Biochemist: How does the starting antibody Fv sit on its target, a carboxypeptidase regulatory-like domain-containing protein from Gemmataceae?

Target: MTNRAMTDKRPLPKALGRMLGMGLLAGLLAAVGCAGERKPIVPVRGTIRFSDGQPLPAGTTLKFEPAEGRTGTATATVEAGGSFQAIHVSGRSGVEIGKYMVQVFPPREAEKEFYKYVSREAAEGSLIAEVREGTENLQLTLPKTGRSP

Starting design: VH: DVQLQESGPSLVKPSQTLSLTCSVTGDFVTNAERSWIRKFPGNRLEYMGFVDYRGKTYYNPSLKSRISITRDTSKNQYYLDLNSVTTEDTATYYCANYSGIYWGQGTLVTVSA VL: DIVLTQSPATLSVTPGNSVSLSCRASQSIDDDLHWYQQKSHESPRLLIKYVDYLFSGIPSRFSGSGSGTDFTLSINSVETEDFGMYFCQQSDSDPYTFGGGTKLEIK

Structural biologist: All structures and outcomes here are computed, not measured. Numbering runs sequentially along each chain. The first heavy-chain loop, CDR-H1, hydrogen-bonds to target strand residues Thr61, Thr75 and Thr77, while CDR-H2 meets target Arg108 and Glu109 on a helix. The light chain covers target Glu111, Lys112 and Tyr115, reaching to Glu124. Each round is compared with the parent, the best design so far.

Biochemist: What happens in the first round, with heavy-chain F28T and F50E?

Structural biologist: The modelled interaction gets much weaker. In the parent, heavy-chain Phe28 rests against target Ile87, Val89 and Gly91, and heavy-chain Phe50 against target Arg108. The variant cannot be placed reliably; lost nonpolar surface at either site may be responsible.

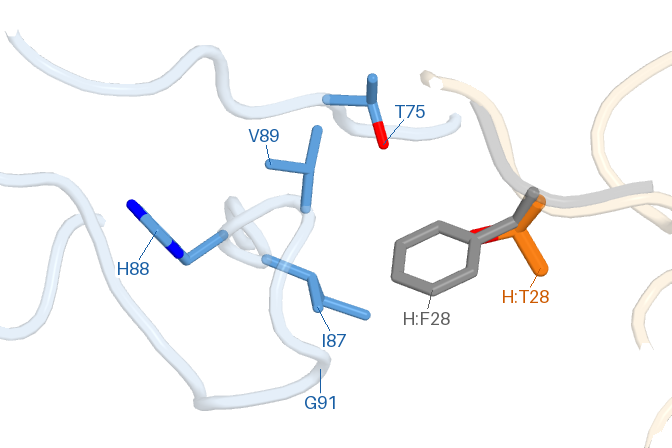
Heavy-chain F28T overlaid near target Ile87, Val89 and Gly91, with the old side chain gray, the new one orange and target residues blue. Throughout, dashed lines are the polar contacts of just the one model drawn; the description keeps to bonds found in a majority of the models.

Biochemist: What about heavy-chain N31A and S99R?

Structural biologist: This design is predicted to bind more tightly and becomes the parent. In CDR-H3, Ser99 only grazes target Glu111, whereas arginine forms a salt bridge with it, lies against target Arg108 and hydrogen-bonds to the target Pro106 backbone. Heavy-chain Ala31 gives up hydrogen bonds to target Thr75 and Thr77 but keeps a backbone bond to Thr61. Arginine's reach and charge plausibly outweigh that loss, though the pose shifts and neither substitution is isolated.

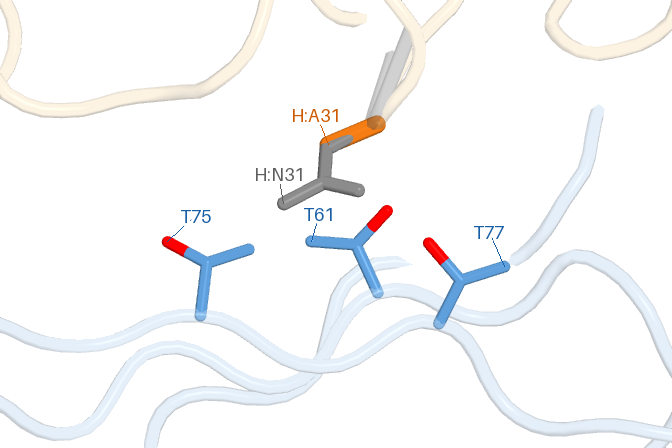
Heavy-chain N31A in the new pose, beside target Thr61, Thr75 and Thr77.

Biochemist: And heavy-chain D27L with Y53K?

Structural biologist: The pair is computed to be strongly unfavorable, with no dependable pose. The parent's Asp27 sits at the fringe of target Lys63 and Thr75, and its Tyr53 covers target Gly59. Lysine may be a poor replacement for a flat ring against glycine's exposed backbone.

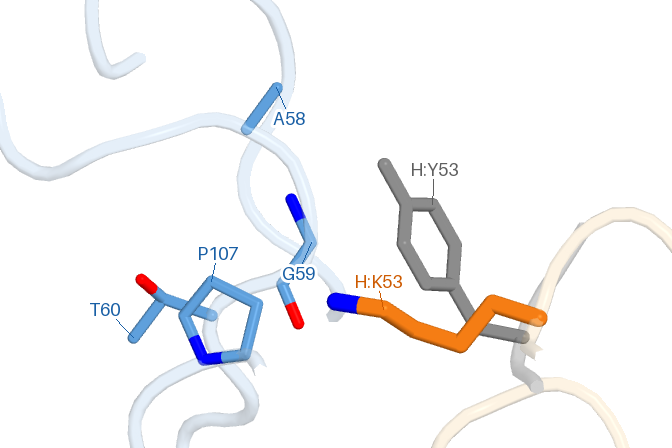
Heavy-chain Y53K overlaid near target Ala58, Gly59 and Thr60.

Biochemist: How do heavy-chain R54I and light-chain F55Y fare?

Structural biologist: They make the modelled interaction far weaker, leaving the pose uncertain. Isoleucine cannot reproduce the salt bridge from heavy-chain Arg54 to target Glu109, and tyrosine adds a hydroxyl where light-chain Phe55 meets target Tyr115. Either could matter.

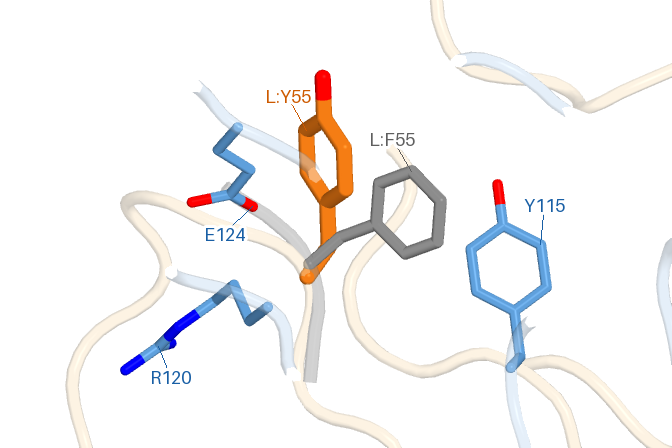
Light-chain F55Y overlaid near target Tyr115, Arg120 and Glu124.

Biochemist: What comes of heavy-chain K56T and T57V?

Structural biologist: The variant is predicted to bind more weakly, so the parent stays. Neither CDR-H2 position touches the target consistently, before or after, so the contacts don't explain this.

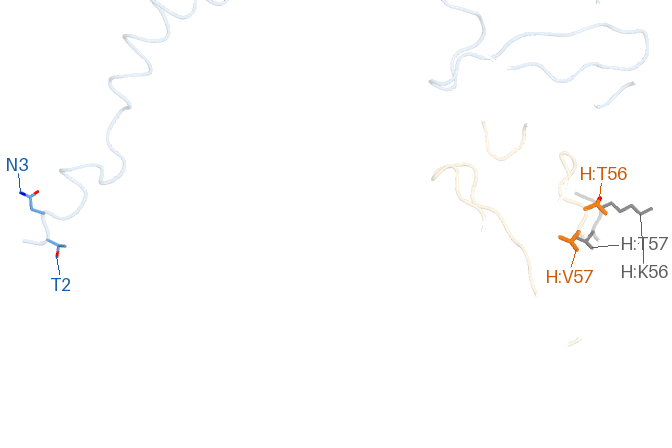
Heavy-chain K56T and T57V with target Thr2 and Asn3.

Biochemist: Next, heavy-chain A31N and R99G?

Structural biologist: That combination is computed to be very unfavorable, and no reliable pose emerges. Glycine has no side chain to reach target Pro106, Arg108 or Glu111. Restoring heavy-chain Asn31 doesn't compensate, which supports the inference that the arginine is valuable.

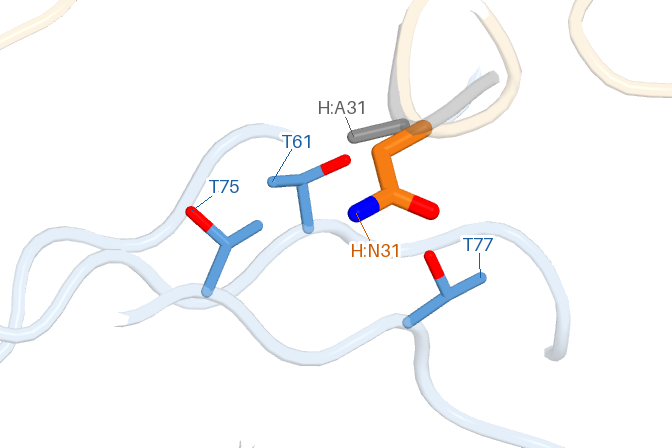
Heavy-chain A31N overlaid near target Thr61, Thr75 and Thr77.

Biochemist: What do heavy-chain E33Y and K56Q do?

Structural biologist: The modelled interaction becomes much weaker. In the parent, heavy-chain Glu33 forms a salt bridge with target Arg108, while heavy-chain Lys56 has no lasting contact. Replacing the acid with a bulky neutral ring seems the likelier cause, but the variant's placement is unresolved.

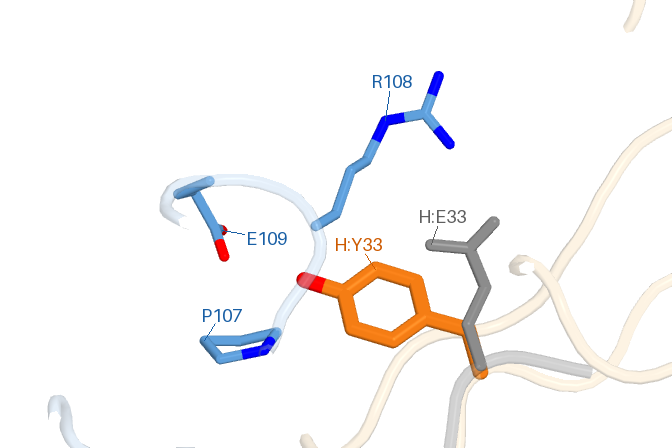
Heavy-chain E33Y overlaid near target Pro107, Arg108 and Glu109.

Biochemist: And the round with heavy-chain R54G and Y98L?

Structural biologist: That design is predicted to bind far more weakly. Glycine loses the salt bridge to target Glu109. Heavy-chain Tyr98 lies across target Thr61 and Phe105, but leucine meets target Arg108 instead. The pose shifts, also costing hydrogen bonds to target Lys63 and Val118. A broad aromatic ring may fit those strands better than a branched side chain.

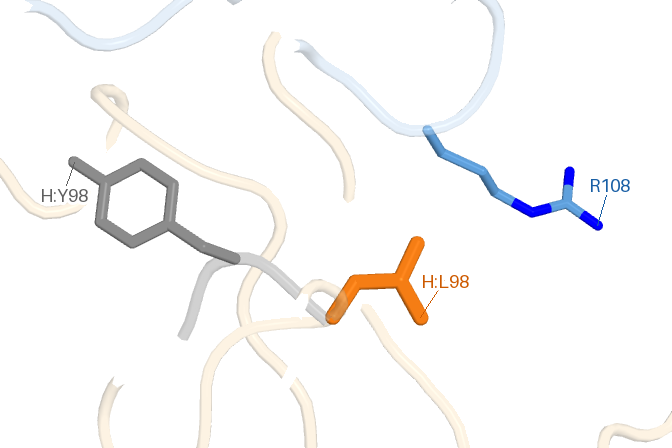
Heavy-chain Y98L in the new pose, beside target Arg108.

Biochemist: How about heavy-chain F28L and A32S?

Structural biologist: The modelled interaction gets stronger, and both carry forward. Heavy-chain Leu28 retains packing against target Thr75 and Ile87 and trades Gly91 for Val89, so it may fit this small nonpolar patch better. The backbone hydrogen bond to target Thr61 passes from heavy-chain Ala31 to Ser32, and light-chain Lys49 gains packing against target Glu111. The credit can't be divided between the substitutions.

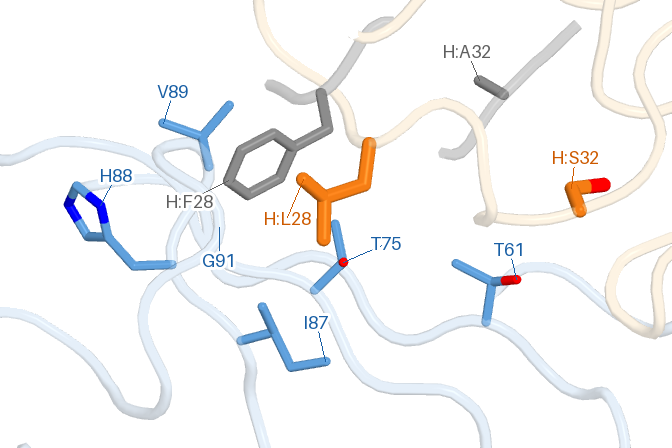
Heavy-chain F28L and A32S with target Thr61, Thr75, Ile87 and Val89.

Biochemist: What follows from heavy-chain S32N and light-chain F55M?

Structural biologist: The pair is computed to be favorable, giving a new parent. Heavy-chain Asn32 keeps the backbone bond to target Thr61 and adds hydrogen bonds to that threonine and the target Pro106 backbone. Its amide can both donate and accept, which probably suits this gap. Heavy-chain Asp27 also gains a bond to target Thr75. Meanwhile, light-chain Met55 only brushes target Tyr115, and heavy-chain Tyr102 loses its packing against target Phe105. Asparagine looks the likelier contributor, though it isn't tested alone.

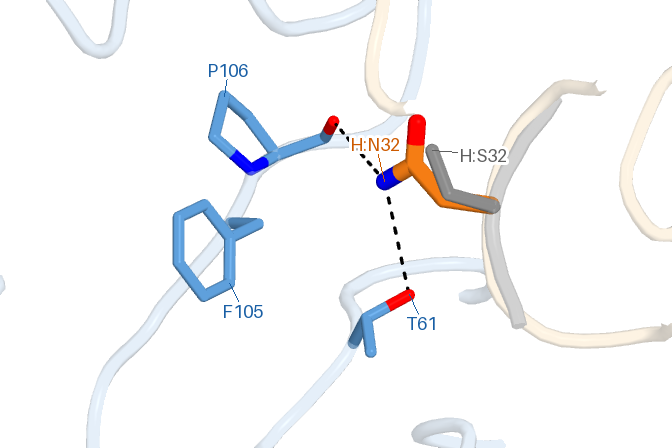
Heavy-chain S32N with target Thr61, Phe105 and Pro106.

Biochemist: Then heavy-chain D27G and A31L?

Structural biologist: Predicted binding is much weaker. Glycine removes heavy-chain Asp27's salt bridge to target Lys63 and its hydrogen bond to target Thr75. Heavy-chain Leu31 now leans on that threonine, but the pose shifts: heavy-chain Leu28 leaves it, and heavy-chain Asn32 loses its backbone bond to target Thr61. The added bulk may displace its neighbors.

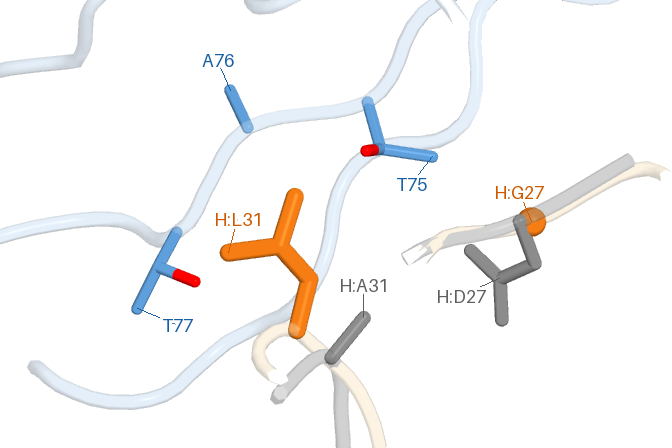
Heavy-chain D27G and A31L in the new pose, beside target Thr75, Ala76 and Thr77.

Biochemist: What of heavy-chain R54K with light-chain Y53T?

Structural biologist: Together they are computed to be highly unfavorable, without a trustworthy pose. The parent's light-chain Tyr53 lies against target Tyr115 and Arg120 and hydrogen-bonds to the target backbone at Val118 and Arg120. Threonine is probably too short for that. Lysine preserves the charge facing target Glu109, but not arginine's geometry, so it may contribute too.

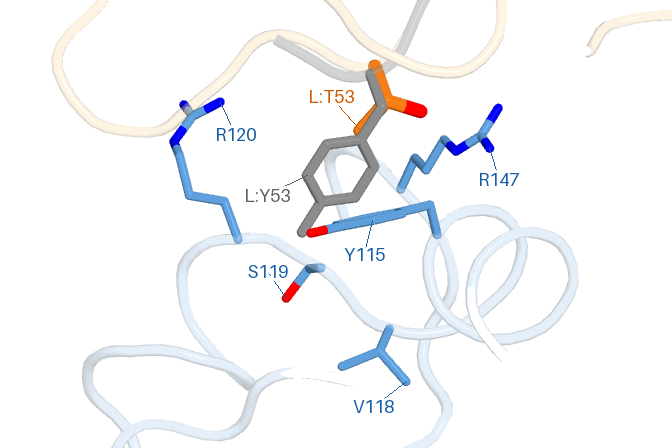
Light-chain Y53T overlaid near target Tyr115, Val118 and Arg120.

Biochemist: And heavy-chain D27S plus Y53R?

Structural biologist: The variant is predicted to bind much more weakly, and its position is uncertain. Serine cannot form the salt bridge with target Lys63, and arginine puts a flexible cation where a ring covers target Gly59 and Thr77. This echoes round three, but again both positions change together.

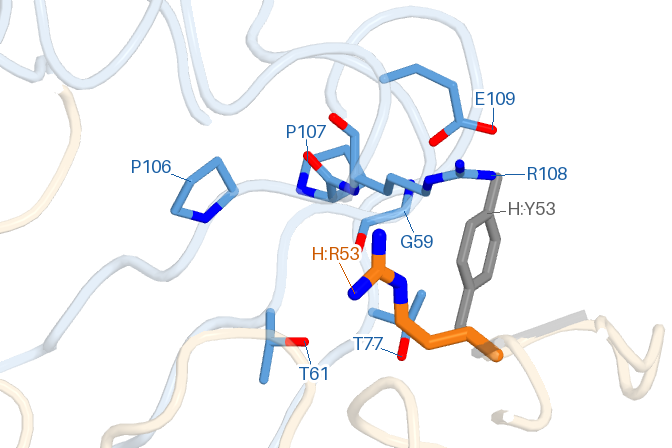
Heavy-chain Y53R overlaid near target Gly59, Thr77 and Arg108.

Biochemist: How does heavy-chain Y102D with light-chain D31E turn out?

Structural biologist: The modelled interaction gets far weaker. Light-chain Asp31 forms a salt bridge with target Lys112, whereas glutamate scarcely contacts it, suggesting that length matters as well as charge. Heavy-chain position 102 loses its slight contact with target Phe105. The pose moves, and CDR-H1 sheds hydrogen bonds to target Thr61 and Thr75, although heavy-chain Ala31 regains one.

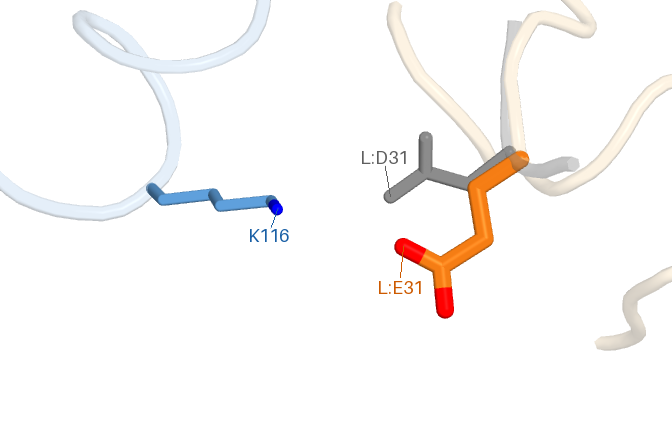
Light-chain D31E in the new pose, beside target Lys116.

Biochemist: What about heavy-chain Y53G and Y58R?

Structural biologist: These substitutions are computed to be strongly unfavorable. Glycine abandons the packing against target Gly59 and Thr77, while heavy-chain Arg58 brings positive charge close to target Arg108, which the tyrosine only skims. Lost packing and repulsion could both hurt. Heavy-chain Asp27 also loses its links to target Lys63 and Thr75.

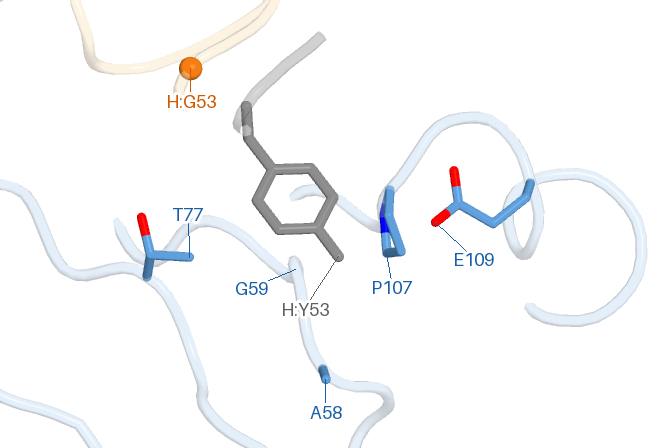
Heavy-chain Y53G with target Ala58, Gly59 and Thr77.

Biochemist: And heavy-chain R99W with light-chain K49W?

Structural biologist: This one is predicted to bind far more weakly and has no settled pose. In the parent, heavy-chain Arg99 and the light-chain framework residue Lys49 both form salt bridges with target Glu111. Two tryptophans remove those charges and may crowd the site.

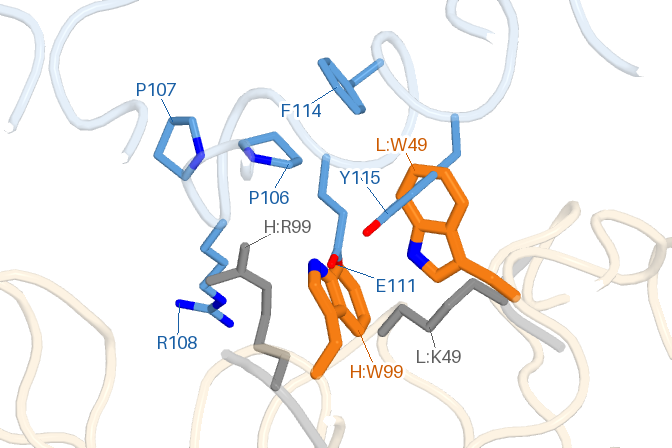
Heavy-chain R99W and light-chain K49W overlaid near target Pro106, Glu111 and Tyr115.

Biochemist: What happens with heavy-chain Y102N and light-chain Y53W?

Structural biologist: The modelled interaction is much weaker. Light-chain Trp53 still rests on target Tyr115 but loses the hydrogen bonds to the target backbone at Val118 and Arg120, suggesting that tyrosine's hydroxyl matters alongside its ring. Heavy-chain Asn102 makes no persistent contact, and in the shifted pose heavy-chain Asp27 loses its bonds to target Lys63 and Thr75.

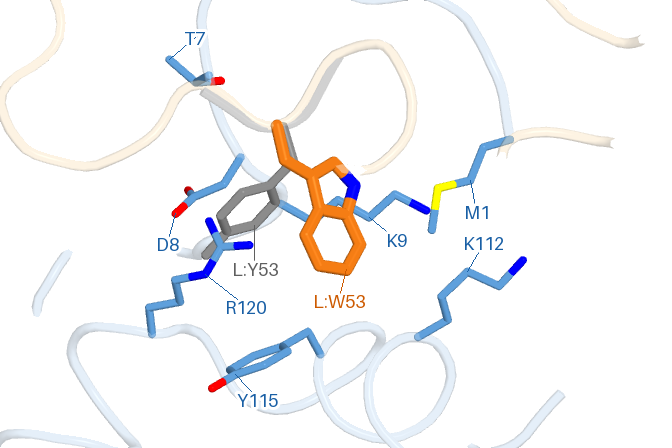
Light-chain Y53W in the new pose, beside target Lys112, Tyr115 and Arg120.

Biochemist: Which design comes out best overall?

Structural biologist: The one from round ten, which is predicted to bind far more tightly than the start. It carries heavy-chain F28L, N31A, A32N and S99R, plus light-chain F55M.

Final design: VH: DVQLQESGPSLVKPSQTLSLTCSVTGDLVTANERSWIRKFPGNRLEYMGFVDYRGKTYYNPSLKSRISITRDTSKNQYYLDLNSVTTEDTATYYCANYRGIYWGQGTLVTVSA VL: DIVLTQSPATLSVTPGNSVSLSCRASQSIDDDLHWYQQKSHESPRLLIKYVDYLMSGIPSRFSGSGSGTDFTLSINSVETEDFGMYFCQQSDSDPYTFGGGTKLEIK

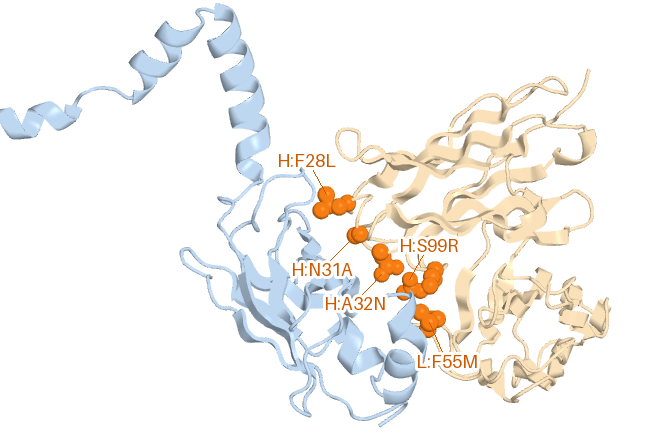
The final complex, with the target pale blue, the binder pale orange and side chains that differ from the start as orange spheres.

Biochemist: So what does this target want from a binder?

Structural biologist: Because the substitutions come in pairs, individual preferences are inferences. Along the target's charged helical stretch, the predictions favor matching charges: heavy-chain Arg99 and light-chain Lys49 for target Glu111, heavy-chain Arg54 for target Glu109, and light-chain Asp30, Asp31 and Asp32 for target Lys112.

On the strands and neighboring loops, they favor a heavy-chain CDR-H1 with an acid at 27, leucine at 28, a small residue at 31 and an amide at 32. Tyrosines suit heavy-chain 53 and 98, for packing, and light-chain 53, for both packing and hydrogen bonds to the target backbone.

They disfavor replacing those tyrosines, removing salt-bridge partners, adding bulk at heavy-chain 31 or 33, and placing positive charge at heavy-chain 58, beside target Arg108.